The target is a c-type cytochrome from Pseudomonadota.

Target sequence: MRFALGAAVLIVVSGRLLASDADGQAALELGKDVFTSLAEPRCSVCHTLADAGAAGKVGPSLDEQQPTEDDVKLSIMEGGGVMPPYAGILTPEQIDAVAKYVSSVAGKTQ

Starting binder sequence: SDAFKAELRRQLAENGLTDEESFQDLMEIFDLFLEEFLRQEGATEDNEAVVAEAERQFLLIAPYAVREIARLKAQQ

Backbone model:
Amino acid sequence: MRFALGAAVLIVVSGRLLASDADGQAALELGKDVFTSLAEPRCSVCHTLADAGAAGKVGPSLDEQQPTEDDVKLSIMEGGGVMPPYAGILTPEQIDAVAKYVSSVAGKTQ
Amino acid sequence: SDAFKAELRRQLAENGLTDEESFQDLMEIFDLFLEEFLRQEGATEDNEAVVAEAERQFLLIAPYAVREIARLKAQQ
Repeated sequence: MRFALGAAVLIVVSGRLLASDADGQAALELGKDVFTSLAEPRCSVCHTLADAGAAGKVGPSLDEQQPTEDDVKLSIMEGGGVMPPYAGILTPEQIDAVAKYVSSVAGKTQ
Repeated sequence: SDAFKAELRRQLAENGLTDEESFQDLMEIFDLFLEEFLRQEGATEDNEAVVAEAERQFLLIAPYAVREIARLKAQQ
């Protein structure tokens, strides 16, 4: 189907692209899925993050805070204010994935 | 629903918050939560199933929201 994509793909060896970008893309996709649906309560309902289509107002806007990966991970694990802790609810892999996702996309539309 | 509001009042009372202002504070947090929940589902308040799911998920927040309201009131 995408044989015509060859012009753009000719620069990048498919094996290298698949190995590097696929791992990174899967982690970001998991992080977005956690943010929008897998976490209960949904992160997206309380926080604003434009990349996720989230405009939640209960918690702070992540696009304004632009937290580091470590900041996000700590907040998810421990909670704070009205935010519940997710340690023991989300797996370590899920927590790592959403922390990477949020930190990589927060403020991107600026 | 009436059962949802009764549960919120019960949790407030467990923290010594029986005044109407504290209930209104908690309901304001829920209204913000519900607004975005409905928007993401493409639904309105008429959709009872979506509202019930929003209520269920908010009850996971409620203990922490009640504690935060109690903390702020103690600073007054």

All structures and effects on binding here are computed, not measured, and reflect how a prediction model judges the interface.

## Design 1: T44D

Problem: With the starting binder as the reference, say whether its loop change T44D hurts or helps predicted binding.

Solution: Neither. Threonine makes no lasting contact with the target, and nor does aspartate, so the added negative charge appears to have nothing to act on. The change is not kept.

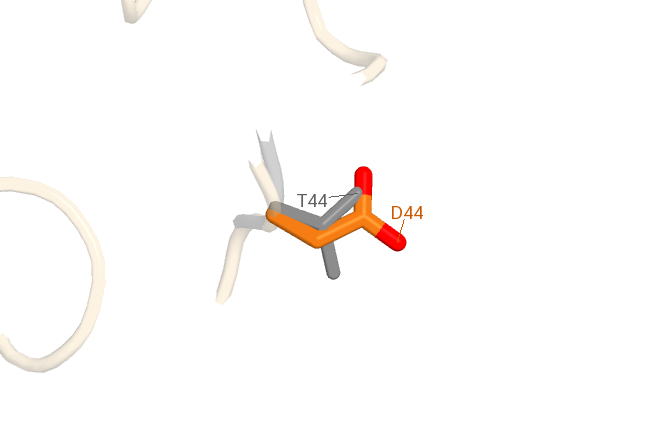
Binder change T44D, with no target residue near enough to draw; close-ups show the old side chain in gray, the new one in orange and any target residues in blue. Here and below, any dashes link polar atoms that lie close in one sampled model; a bond that most other predictions lack is treated as absent in the text.

## Design 2: E35L

Problem: Is predicted binding enhanced by E35L, in the binder's second helix?

Solution: No, it is essentially unaltered. A hydrophobic leucine generally needs a surface to bury against before it can contribute, and like the glutamate it replaces, it finds no steady partner on the target. The reference stands.

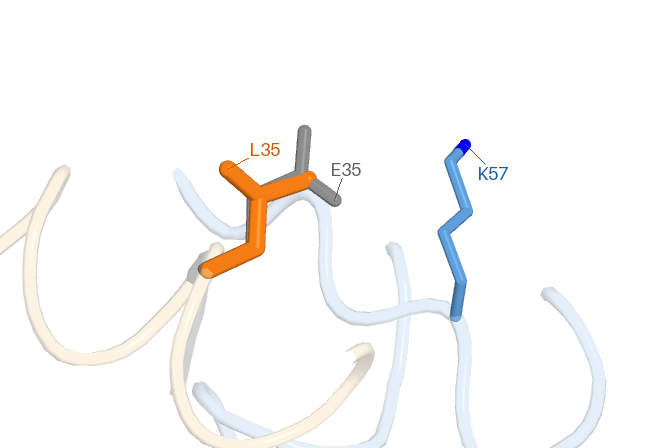
Binder change E35L, shown with target K57.

## Design 3: I29V

Problem: Is modelled binding impaired by I29V, also in the second helix?

Solution: No, it is preserved. Isoleucine rests against target V58, and valine, one carbon smaller, still reaches it. Either branched hydrophobic side chain seems sufficient. With no gain, the reference keeps I29.

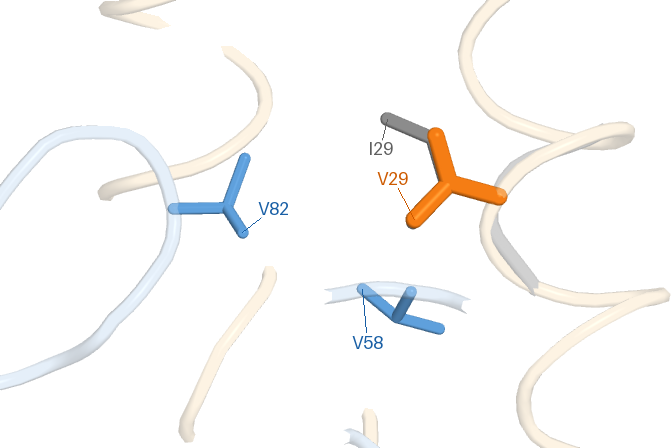
Binder change I29V, shown with target V58 and V82.

## Design 4: E35M

Problem: Say whether E35M is expected to hurt or help binding.

Solution: Neither. Methionine is longer and more flexible than leucine, yet it too fails to settle against the target. Binder position 35 appears to contribute little to the interface, and the glutamate stays.

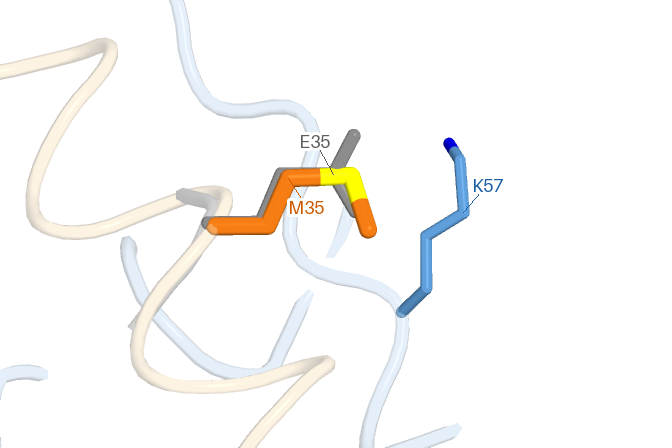
Binder change E35M, shown with target K57.

## Design 5: F30Y

Problem: Does F30Y, in the binder's second helix, enhance computed binding?

Solution: Yes, it is enhanced. The change adds a hydroxyl to the aromatic ring, but neither residue touches the target consistently, so the contacts do not explain the gain. This design becomes the reference, and Y30 is carried forward.

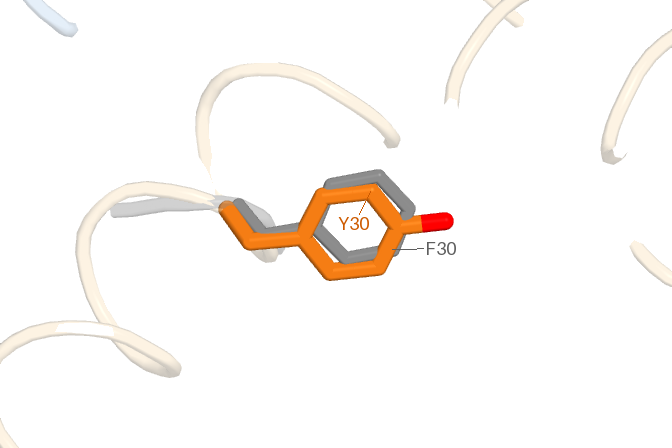
Binder change F30Y, with no target residue near enough to draw.

## Design 6: E36L

Problem: Is predicted binding impaired by E36L, in the binder's second helix?

Solution: Yes, severely. The glutamate lies against target V45, A55 and G56 and hydrogen-bonds to the A55 backbone. Leucine keeps the packing, but its side chain cannot form that bond. Binder L32 also loses contact with target K57, and binder R39 loses its hydrogen bond to the backbone of target G53. The glutamate probably anchors this stretch of helix to the target loop, and the reference retains it.

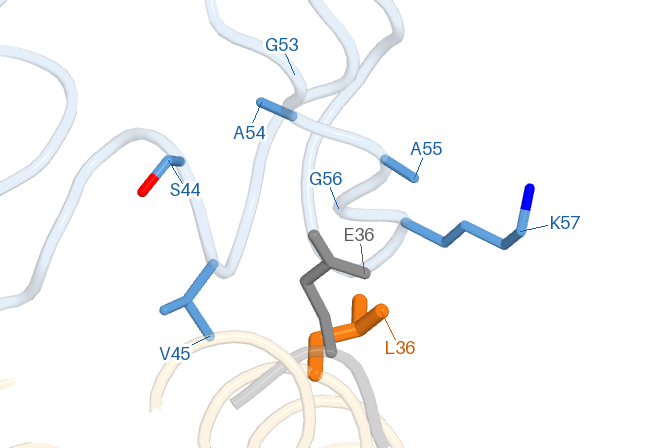
Binder change E36L, shown with target S44, V45 and the loop from G53 to K57.

## Design 7: E53G

Problem: Say whether E53G, in the binder's third helix, hurts or helps modelled binding.

Solution: Neither. Binder E53 sits near target E40, and glycine removes this pairing of negative charges. However, binder F33 loses its contact with target P41, and glycine tends to destabilize helices. These effects may cancel, or the repulsion may simply be weak. The reference is unchanged.

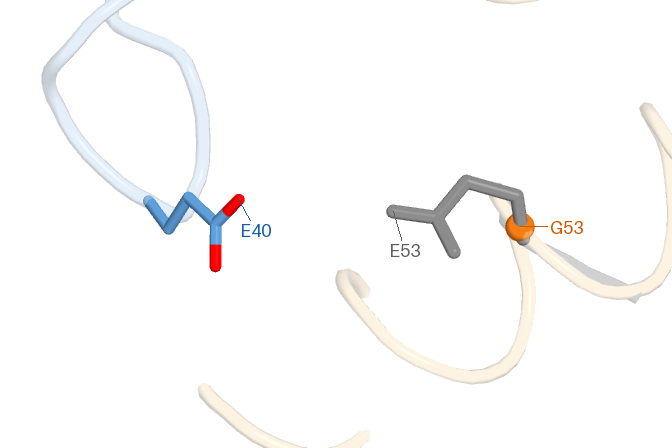
Binder change E53G, shown with target E40.

## Design 8: F37Y

Problem: Is binding predicted to be enhanced by F37Y, in the binder's second helix?

Solution: No, it stays about the same. Both rings lean on target R42 and V45, and the added hydroxyl gains no hydrogen bond to the target. The shared ring likely does the work, and F37 remains in the reference.

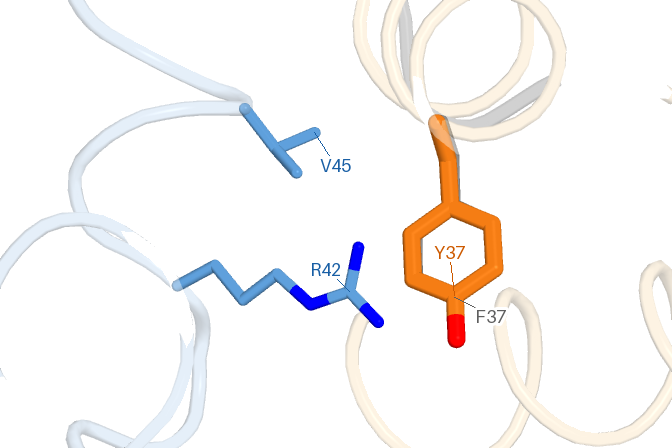
Binder change F37Y, shown with target R42 and V45.

## Design 9: R39S

Problem: Does R39S, in the binder's second helix, impair computed binding?

Solution: Yes, it is impaired. Arginine donates a hydrogen bond to the backbone of target G53, whereas serine has no stable contact with the target. It is probably too short to span the gap. The reference keeps R39.

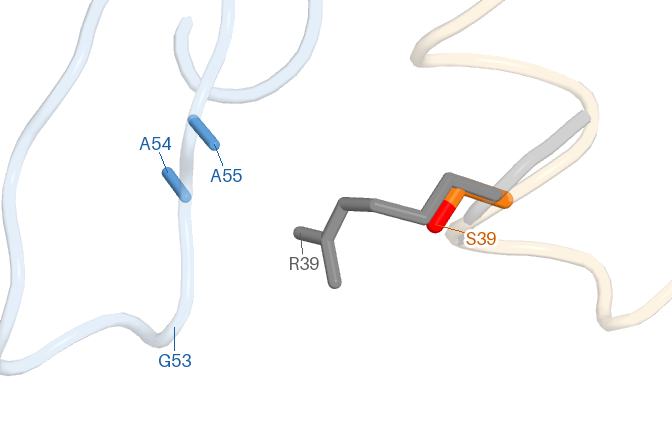
Binder change R39S, shown with target G53, A54 and A55.

## Design 10: R39Q

Problem: Say whether R39Q hurts or helps predicted binding.

Solution: It hurts. Glutamine is longer than serine and can donate hydrogen bonds, yet it also loses the link to target G53. Polarity alone seems insufficient: the position probably needs arginine's reach or its charged tip. The change is dropped.

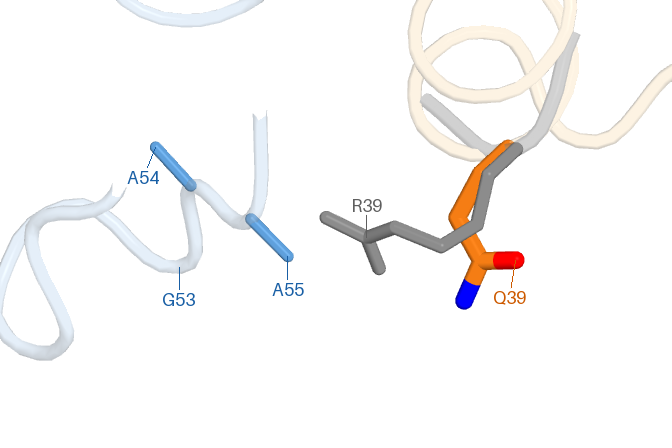
Binder change R39Q, shown with target G53, A54 and A55.

## Design 11: L60K

Problem: Is modelled binding enhanced by L60K, in the binder's third helix?

Solution: No, it is essentially unaltered. Lysine preserves leucine's packing against target E40 and P41 and adds a salt bridge to E40. The cost of drawing charged groups away from water may offset their attraction. L60 stays in the reference.

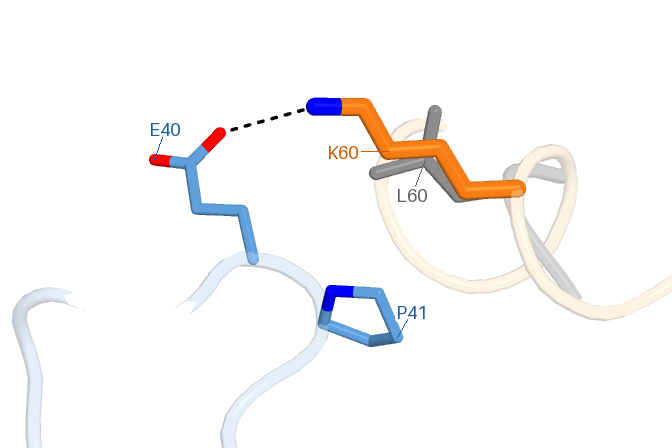
Binder change L60K, shown with target E40 and P41.

## Design 12: E36F

Problem: Is E36F expected to impair binding?

Solution: Yes, greatly. Phenylalanine covers target V45, A55 and G56 and also reaches K57, but the hydrogen bond to the A55 backbone is gone. Binder L32 replaces binder I29 against target V58, and binder R39 again lets go of target G53. As with leucine, hydrophobic packing seems unable to replace the glutamate's polar anchor. The reference stands.

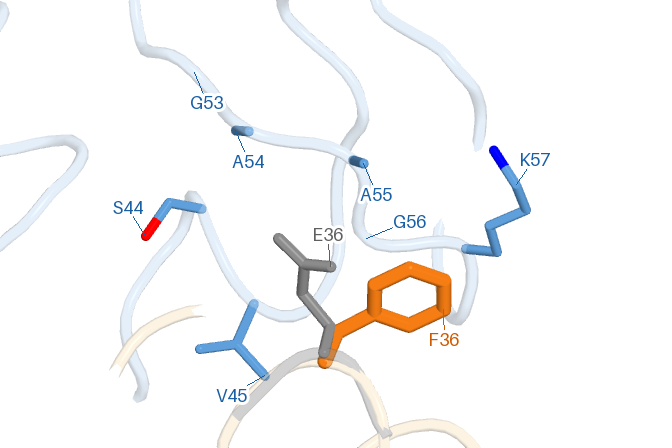
Binder change E36F, shown with target S44, V45 and the loop from G53 to K57.

## Design 13: I61M

Problem: Say whether I61M, in the binder's third helix, hurts or helps computed binding.

Solution: It helps. Isoleucine touches target P41 and V82, while methionine holds both and extends to P84. Binder Q57 also gains packing against target E40. The longer, unbranched side chain plausibly fits this nonpolar patch better. This design becomes the reference, carrying M61 along with Y30.

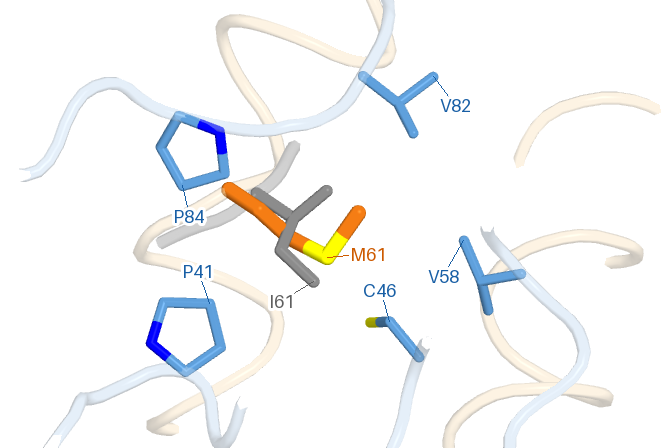
Binder change I61M, shown with target P41, C46, V58, V82 and P84.

## Design 14: E68Q

Problem: Does E68Q, in the binder's third helix, enhance predicted binding?

Solution: No, it is much the same. Glutamate and glutamine are similar in shape, and both lie against target G81 and V82, which suggests that the charge matters little here. The reference keeps E68.

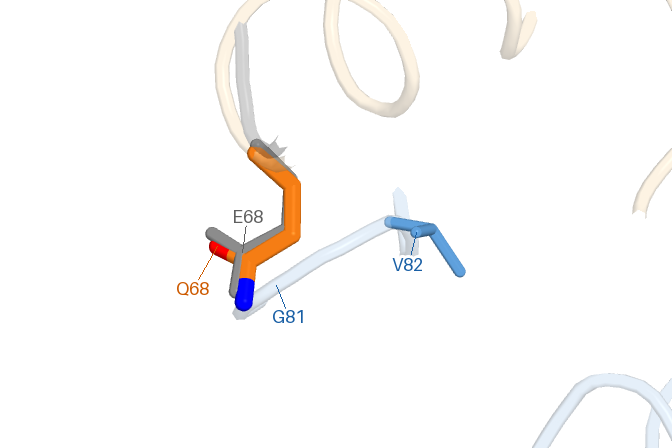
Binder change E68Q, shown with target G81 and V82.

## Design 15: A65M

Problem: Is modelled binding impaired by A65M, in the binder's third helix?

Solution: Yes, it is impaired. The new methionine touches target V82, as alanine does, but binder M61 loses V82 and meets target C46 instead. The extra bulk, one helical turn away, probably pushes M61 out of a better position. A65 is retained.

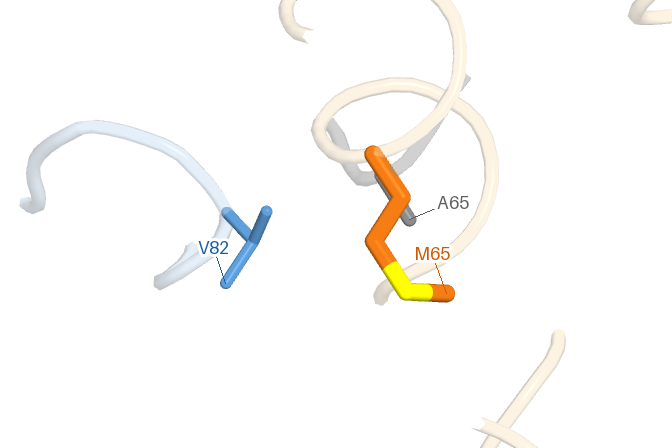
Binder change A65M, shown with target V82.

## Design 16: F37H

Problem: Say whether F37H, in the binder's second helix, is predicted to hurt or help binding.

Solution: Neither. Histidine stays against target V45 and exchanges packing on target R42 for a hydrogen bond to it, while binder Q57 loses its contact with target E40. The trade appears roughly even, and the reference is unchanged.

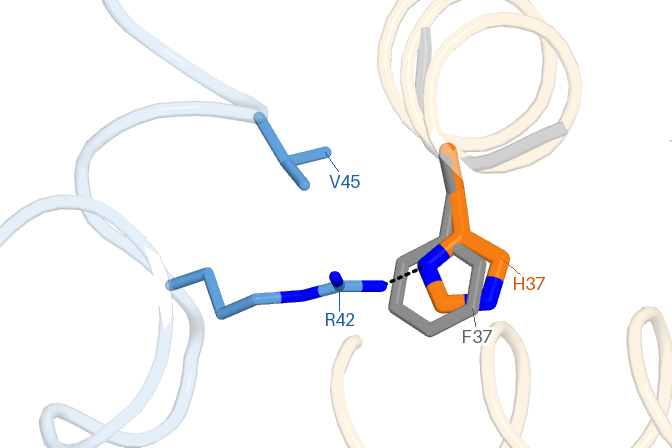
Binder change F37H, shown with target R42 and V45.

## What the predictions favor

The best design combines F30Y and I61M. Its predicted binding is far better than the starting binder's, and its interface is modelled with confidence.

Final binder sequence: SDAFKAELRRQLAENGLTDEESFQDLMEIYDLFLEEFLRQEGATEDNEAVVAEAERQFLLMAPYAVREIARLKAQQ

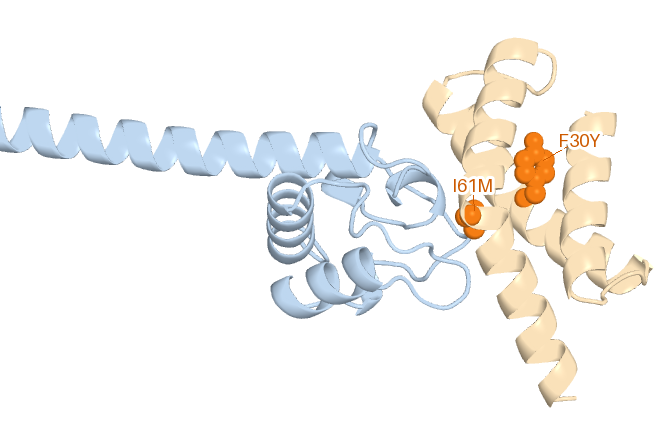
The whole final complex, with the target in pale blue, the binder in pale orange and the changed side chains, Y30 and M61, as orange spheres.

On the binder's second helix, the predictions favor side chains that hydrogen-bond to the target's loop backbone: E36 to target A55, and R39 to target G53. Nearby, binder position 29 accepts isoleucine or valine against target V58, and position 37 accepts phenylalanine, tyrosine or histidine against target R42 and V45. Tyrosine is preferred to phenylalanine at position 30, for reasons the contacts do not reveal.

On the third helix, they favor a flexible hydrophobic methionine at 61, spanning target P41, V82 and P84, with a small alanine beside it at 65. The charge changes tried at 53, 60 and 68 make little difference.

Other contacts persist but are not tested directly. These include binder F33 on target P41, V45 and C46, binder Y64 on target V82, P84 and P85, and hydrogen bonds from binder Q40 and Q57 to target S44 and R42, respectively. Salt bridges join binder E41 to target R42 and binder R56 to target E40.

The predictions argue most strongly against trading binder E36 for a hydrophobic residue, and also against shortening R39 or crowding M61 with a bulky side chain at 65.